# Mutating a minibinder against a grass Rx N-terminal domain

A lone tryptophan, flanked by leucine and arginine side chains, marks a mostly helical site on an Rx N-terminal domain-containing protein from the grasses (Poaceae). An 80-residue minibinder is modelled against it with its third and fourth helices facing the site. Every structure and outcome here is a computer prediction, and none comes from the bench.

Target sequence: MSSHLSALTVSSAREVDAVDEAVEKLASVLDGKGGADEAAARAAAQEVERRTEELMAQLDRLSLVLACWRKKRAKQSAISEG

Starting binder: MSVEEAAEELIEIIKENGDSEAAREFLEEISEEYGENIAADIAIVALIKELNSPGGSHKVLRIILELLAEILEELEEEEQ

Backbone model:
């Protein structure tokens, strides 16, 4: 479990990439619209929103795991010196 | 320099350079002088500061995550 911290961190970085890709797609749709692409713009905006929600949930999870990891290492050091 | 001050410096380095190279060198220097646990603490604090910043940048977050993953992988190998 704790051996997966780097993998969880990499997974979080990939979620940031996914949000960036969704934002680029939305920007492309908005630049290309001639008034007929309202559905495409809405779908692209919804995807940005969905990916952002997933990223924030992942980062909240990562923050908690990292905080626990820091506490365990501090506690482990104190025990070793005791 | 405190961990908090170093985290602010890390964020500034990333913003000024727009890539991970200078920030990696900064953390490597910290790791050589103070150890990888301190470098990891700095990256973690920087991540949390950027997440809580109203003007937070996904690019800055991405670079912090990249650097933290590298440090954590090295620390996990040492625990073997």
């Amino acid at each position: 479990m704790s051996s997966h911290l780097s993998a969880l961190t990499v997974s979080s970085a990939r979620e940031v990439d996914a949000v960036d890709e969704a934002v680029e797609k939305l920007a492309s749709v908005l630049d290309g619209k001639g008034g007929a692409d309202e559905a495409a713009a809405r779908a692209a905006a919804q995807e940005v929103e969905r990916r952002t929600e997933e990223l924030m949930a992942q980062l909240d999870r990562l923050s908690l795991v990292l905080a626990c990891w820091r506490k365990k290492r501090a506690k482990q050091s104190a025990i070793s010196e005791g | 320099m405190s961990v908090e001050e170093a985290a602010e410096e890390l964020i500034e380095i990333i913003k000024e350079n727009g890539d991970s190279e200078a920030a990696r060198e900064f953390l490597e220097e910290i790791s050589e002088e103070y150890g990888e646990n301190i470098a990891a603490d700095i990256a973690i604090v920087a991540l949390i500061k950027e997440l809580n910043s109203p003007g937070g940048s996904h690019k800055v977050l991405r670079i912090i995550l990249e650097l933290l993953a590298e440090i954590l992988e090295e620390l996990e190998e040492e625990e073997q």

All mutations are in the binder. Each design is made from the current lead, the best so far, and compared with it.

## D to T at position 41

If only gains in binding are worth keeping, does this mutation qualify?

It doesn't; predicted binding drops sharply. D41, on helix 3, forms a salt bridge with target R70. Threonine has no charge to offer, which may explain why the design has no reliable bound pose.

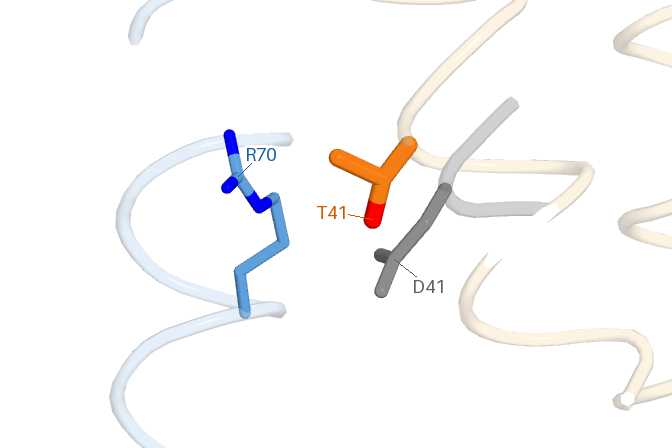
D to T at position 41 near target R70, with the old side chain gray, the new one orange and target residues blue. Only one of the repeated predictions is pictured each time, with dashes for its possible hydrogen bonds; some don't hold up in repeat predictions, and the text doesn't count them.

## N to V at position 37

Does valine here compromise binding?

Yes, the prediction is weaker. N37, on helix 3, hydrogen-bonds to target R73. Valine cannot make that bond and is probably too short to compensate by packing. The binder's placement becomes uncertain.

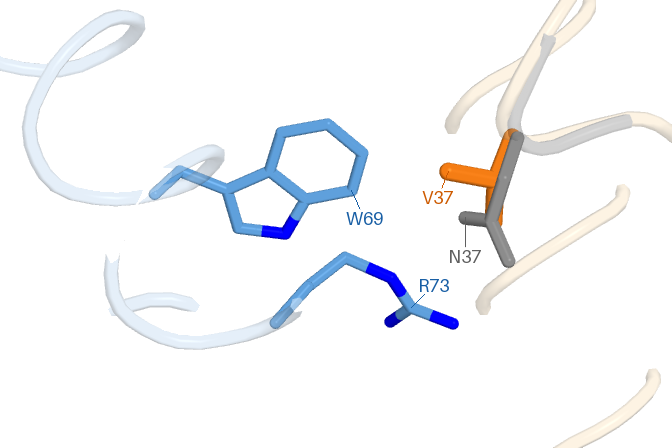
N to V at position 37, laid onto the earlier pose, with target W69 and R73.

## L to A at position 65 and L to Y at position 75

Could you tell me whether this pair is likely to hurt the interaction?

Yes, it is expected to hurt badly. On helix 4, L65 nestles among target T9, S12, A13 and L59, while L75 touches target W69. Alanine may leave a hollow and tyrosine may crowd its neighbor, but no dependable pose emerges to separate the effects.

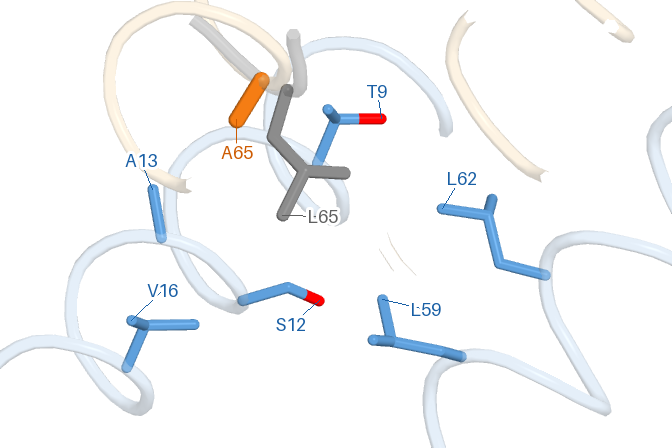
L to A at position 65, with target T9, S12, A13, V16, L59 and L62.

## N to Y at position 37

Tyrosine here makes a better binder: agree or disagree?

Agree, it is predicted to bind better. The hydrogen bond to target R73 gives way to packing against both R73 and W69. A broad aromatic ring plausibly suits the flat faces of arginine and tryptophan. Although binder E76 loses touch with target S3, this design becomes the current lead.

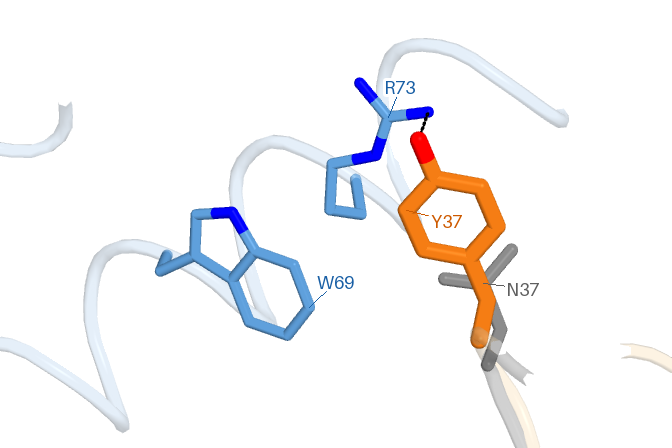
N to Y at position 37, with target W69 and R73.

## R to K at position 62

Does lysine earn a place by improving binding?

It doesn't; modelled binding goes down. R62, on helix 4, lies across target A13, V16 and D17 and forms a salt bridge with D17. Lysine keeps all of this except the A13 contact, suggesting that arginine's reach and shape matter alongside its charge.

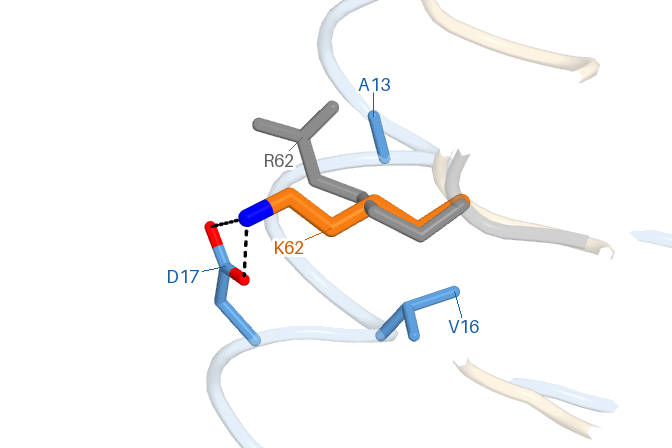
R to K at position 62, with target A13, V16 and D17.

## I to D at position 44 and L to A at position 72

Do these mutations weaken the current lead?

Yes, severely in the prediction, with no trustworthy pose. I44 rests on target L66, W69 and R70, and L72 on target L5, S6 and W69. Burying a charge or shrinking a side chain could each spoil the packing around the tryptophan.

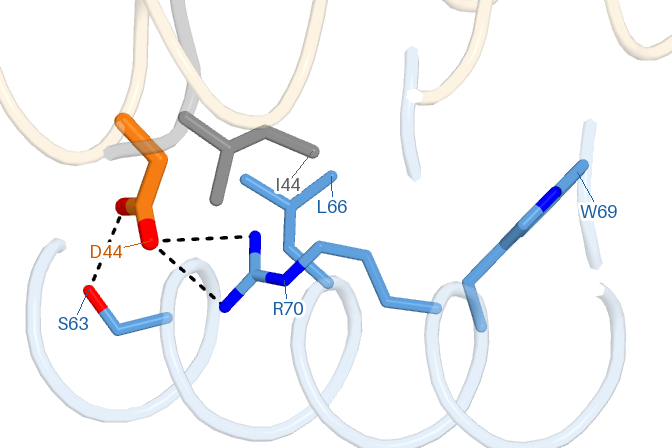
I to D at position 44, with target S63, L66, W69 and R70.

## D to Y at position 41

Is tyrosine here likely to harm the interaction?

Yes, computed binding is far weaker. D41 both touches and pairs with target R70, whereas Y41 yields no convincing complex. Small threonine and large tyrosine both fare badly, pointing to the missing negative charge.

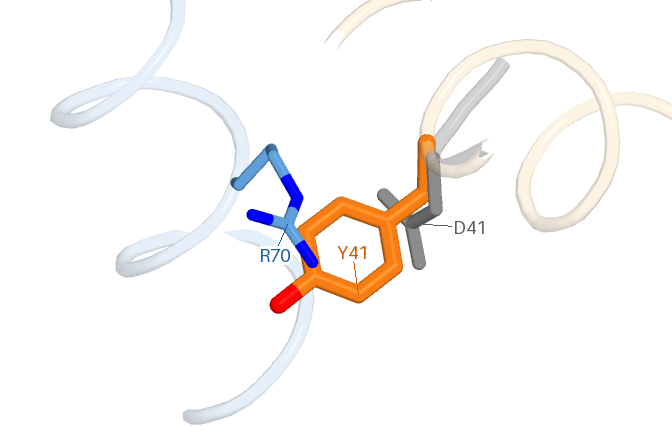
D to Y at position 41, laid onto the earlier pose, with target R70.

## Y to N at position 37 and I to Y at position 44

Would you agree that this pair beats the current lead?

No, it is predicted to bind worse. N37 still touches target R73, and Y44 still touches target L66 and R70, but both positions lose W69. Asparagine is already the weaker option at 37, so the part played by Y44 is unclear.

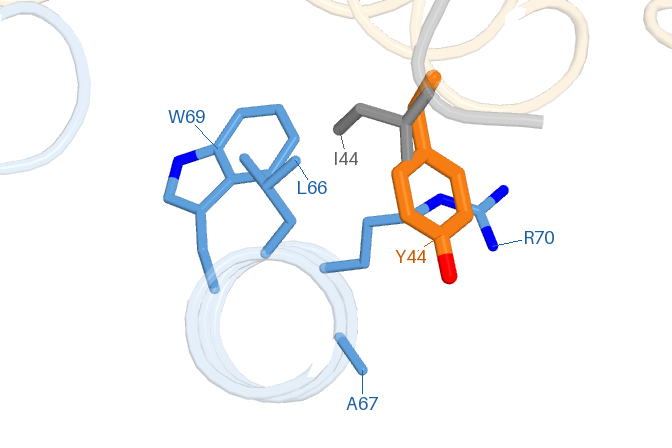
I to Y at position 44, with target L66, A67, W69 and R70.

## E to M at position 79

Does methionine make the cut as an improvement?

It doesn't; expected binding falls steeply, and the pose is unresolved. E79, near the end of helix 4, only grazes target R73 in the current lead. Negative charge near that arginine may help, but so faint a contact does not explain the loss.

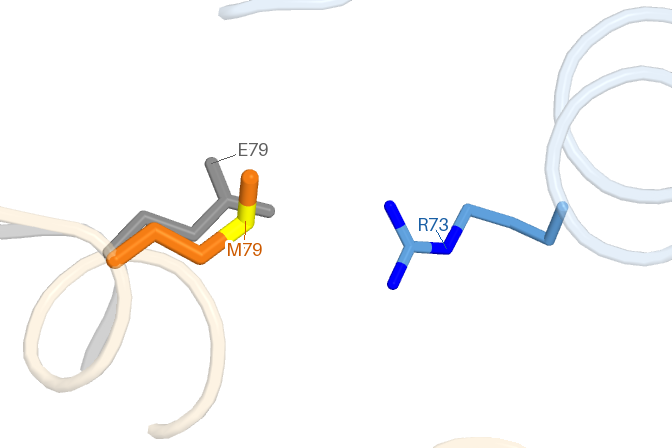
E to M at position 79, laid onto the earlier pose, with target R73.

## R to E at position 62 and L to F at position 65

Do these mutations come at a cost to binding?

Yes, a large predicted cost, leaving no credible pose. Glutamate replaces the salt bridge to target D17 with likely repulsion. Phenylalanine may be too bulky for leucine's niche by target T9, S12, A13 and L59. Either could be responsible.

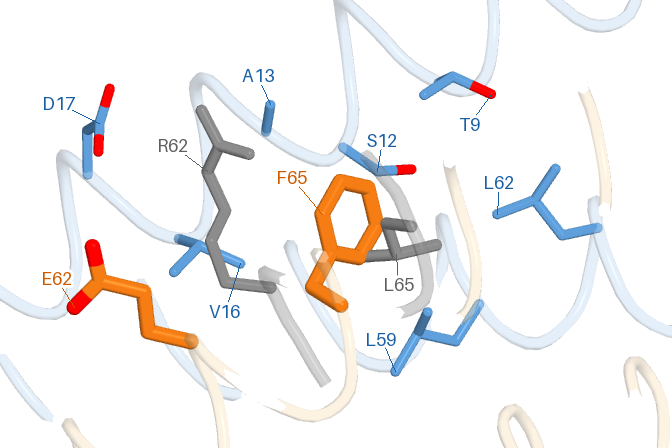
R to E at position 62 and L to F at position 65, with target T9, S12, A13, V16, D17, L59 and L62.

## L to F at position 65 and E to S at position 76

Might this combination hurt the interaction?

Yes, the modelled damage is heavy, and the binder finds no clear placement. E76 hydrogen-bonds to target S6 and the backbone of L5 and S6. Serine is probably too short to do so, though the ring at 65 may also contribute.

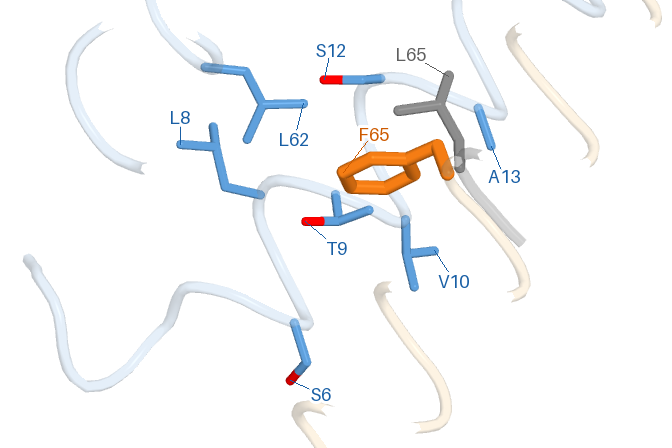
L to F at position 65, laid onto the earlier pose, with target residues including T9, S12, A13 and L62.

## L to Y at position 72

Suppose someone calls this design the better binder. Do you agree?

No, it is predicted to be much worse. L72 fits between target L5, S6 and W69, while Y72 gives no reliable pose. The space seems better suited to leucine than to a longer, rigid ring with a hydroxyl.

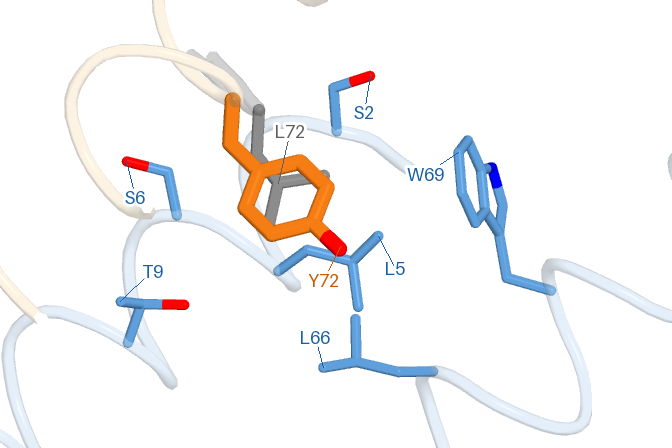
L to Y at position 72, with target S2, L5, S6, T9, L66 and W69.

## Y to N at position 37 and L to E at position 75

Does this pair qualify as a gain?

It doesn't; computed binding is far lower. N37 hydrogen-bonds to target R73 and S77 but gives up W69. E75 still touches W69, placing a charge where leucine offers a nonpolar surface. Binder E76 shifts from target L5 and S6 to S2 and S3. The new hydrogen bonds apparently cannot offset these combined changes.

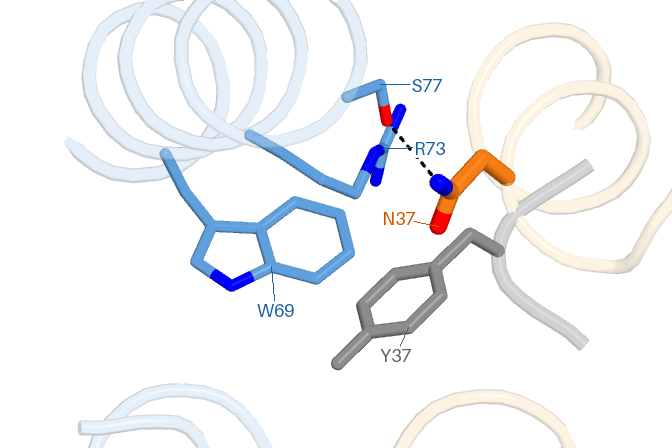
Y to N at position 37, with target W69, R73 and S77.

## I to F at position 44 and L to F at position 65

Do the two phenylalanines compromise binding?

Yes, greatly, according to the prediction. I44 packs by target L66, W69 and R70, and L65 by target T9, S12, A13 and L59. With rings at both positions, no firm pose appears. Crowding is plausible, but F65 is never tested alone.

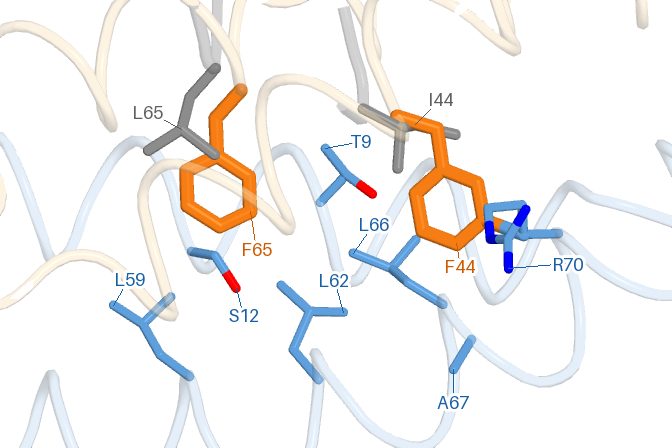
I to F at position 44 and L to F at position 65, with target T9, S12, L59, L62, L66, A67 and R70.

## E to F at position 76

Could you say whether phenylalanine here is likely to hurt?

Yes, predicted binding suffers greatly. The ring rests on target S2 and S3 but cannot make glutamate's hydrogen bonds to L5 and S6. Binder R62 also loses packing on target D17. This serine-rich start of a helix seems to prefer a polar partner.

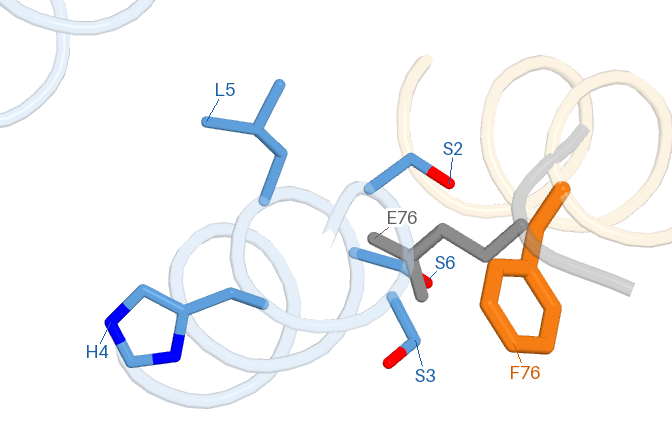
E to F at position 76, with target S2, S3, H4, L5 and S6.

## V to L at position 45 and L to A at position 72

This pair improves on the current lead: true or false?

False; it is modelled as far weaker, without a dependable pose. V45, on helix 3, merely brushes target R70, while L72 packs against target L5, S6 and W69. Losing that packing is the likelier cause, though neither mutation is isolated.

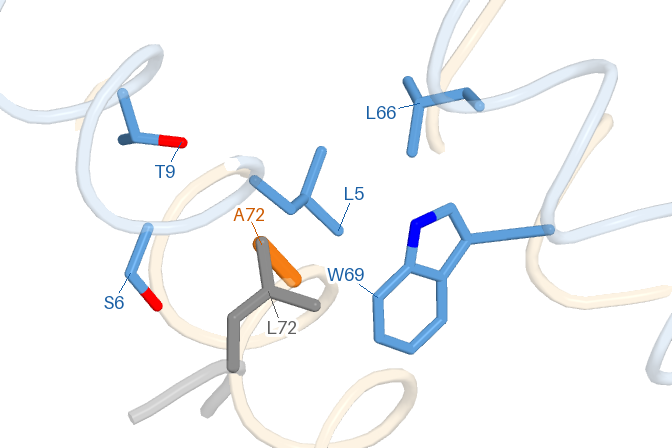
L to A at position 72, with target L5, S6, T9, L66 and W69.

## E to R at position 9 and L to K at position 51

Are these mutations worth keeping for better binding?

They are; predicted binding goes up, and this becomes the current lead. K51, on helix 3, retains leucine's contact with target L59 and adds a salt bridge to target D60, as suits a hydrocarbon chain with a charged tip. Position 9, on helix 1, has no lasting target contact before or after. The bridge is a plausible cause, but R9 could contribute indirectly.

Elsewhere, binder L47, H58 and E76 gain contact with target L62, L55 and S3, respectively, while E76 loses its backbone hydrogen bonds to L5 and S6.

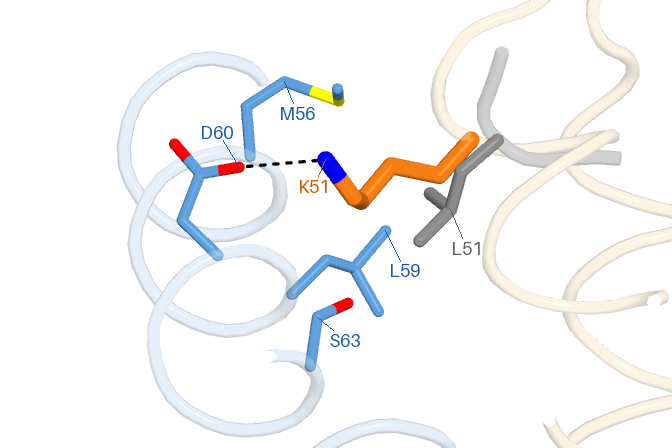
L to K at position 51, with target M56, L59, D60 and S63.

## L to F at position 47 and R to K at position 62

Does this pair set binding back?

Yes, by a wide predicted margin. F47, on helix 3, extends leucine's contact with target L62 to L59, S63 and L66. However, K62 again loses target A13, and binder D41 and L65 lose packing on target R70 and L59. The ring may displace its neighbors, but lysine is already unfavorable alone, so F47 cannot take all the blame.

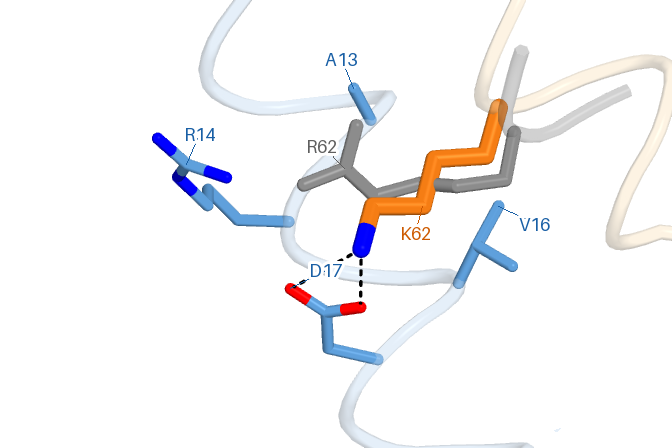
R to K at position 62, with target A13, R14, V16 and D17.

## What does this target want from a binder?

The best design carries E to R at position 9, N to Y at position 37 and L to K at position 51. It has a confidently modelled interface and is predicted to bind far better than the start.

Final binder: MSVEEAAERLIEIIKENGDSEAAREFLEEISEEYGEYIAADIAIVALIKEKNSPGGSHKVLRIILELLAEILEELEEEEQ

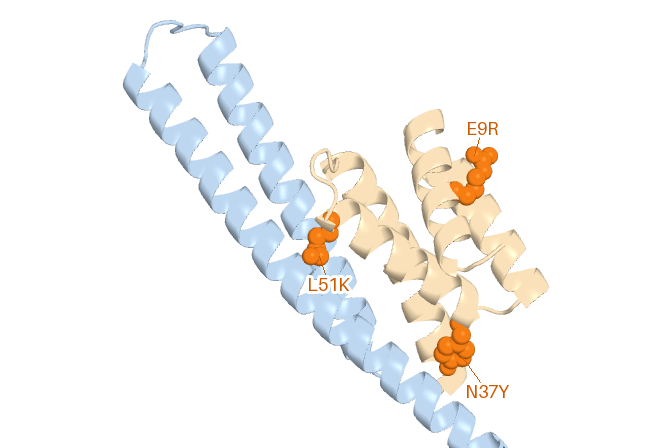
The final complex, with the target pale blue, the binder pale orange and side chains that differ from the start as orange spheres.

The predictions favor a nonpolar center. Binder A40, I44, L72 and L75 surround target W69, with aromatic Y37 spanning W69 and R73. Binder L47 meets target L62, and L65, L68 and A69 cover target T9. Much of the evidence for this center comes from paired mutations.

Around it, they favor complementary charges: binder D41 for target R70 and R73, R62 for target D17, and probably K51 for target D60. Glutamates at 76 and 79 suit the target's N-terminal end.

The modelled results argue against removing those acids, replacing R62 even with lysine, or placing valine at 37 or tyrosine at 72. Designs that shrink, enlarge or charge the central side chains also fare poorly, even when they add contacts.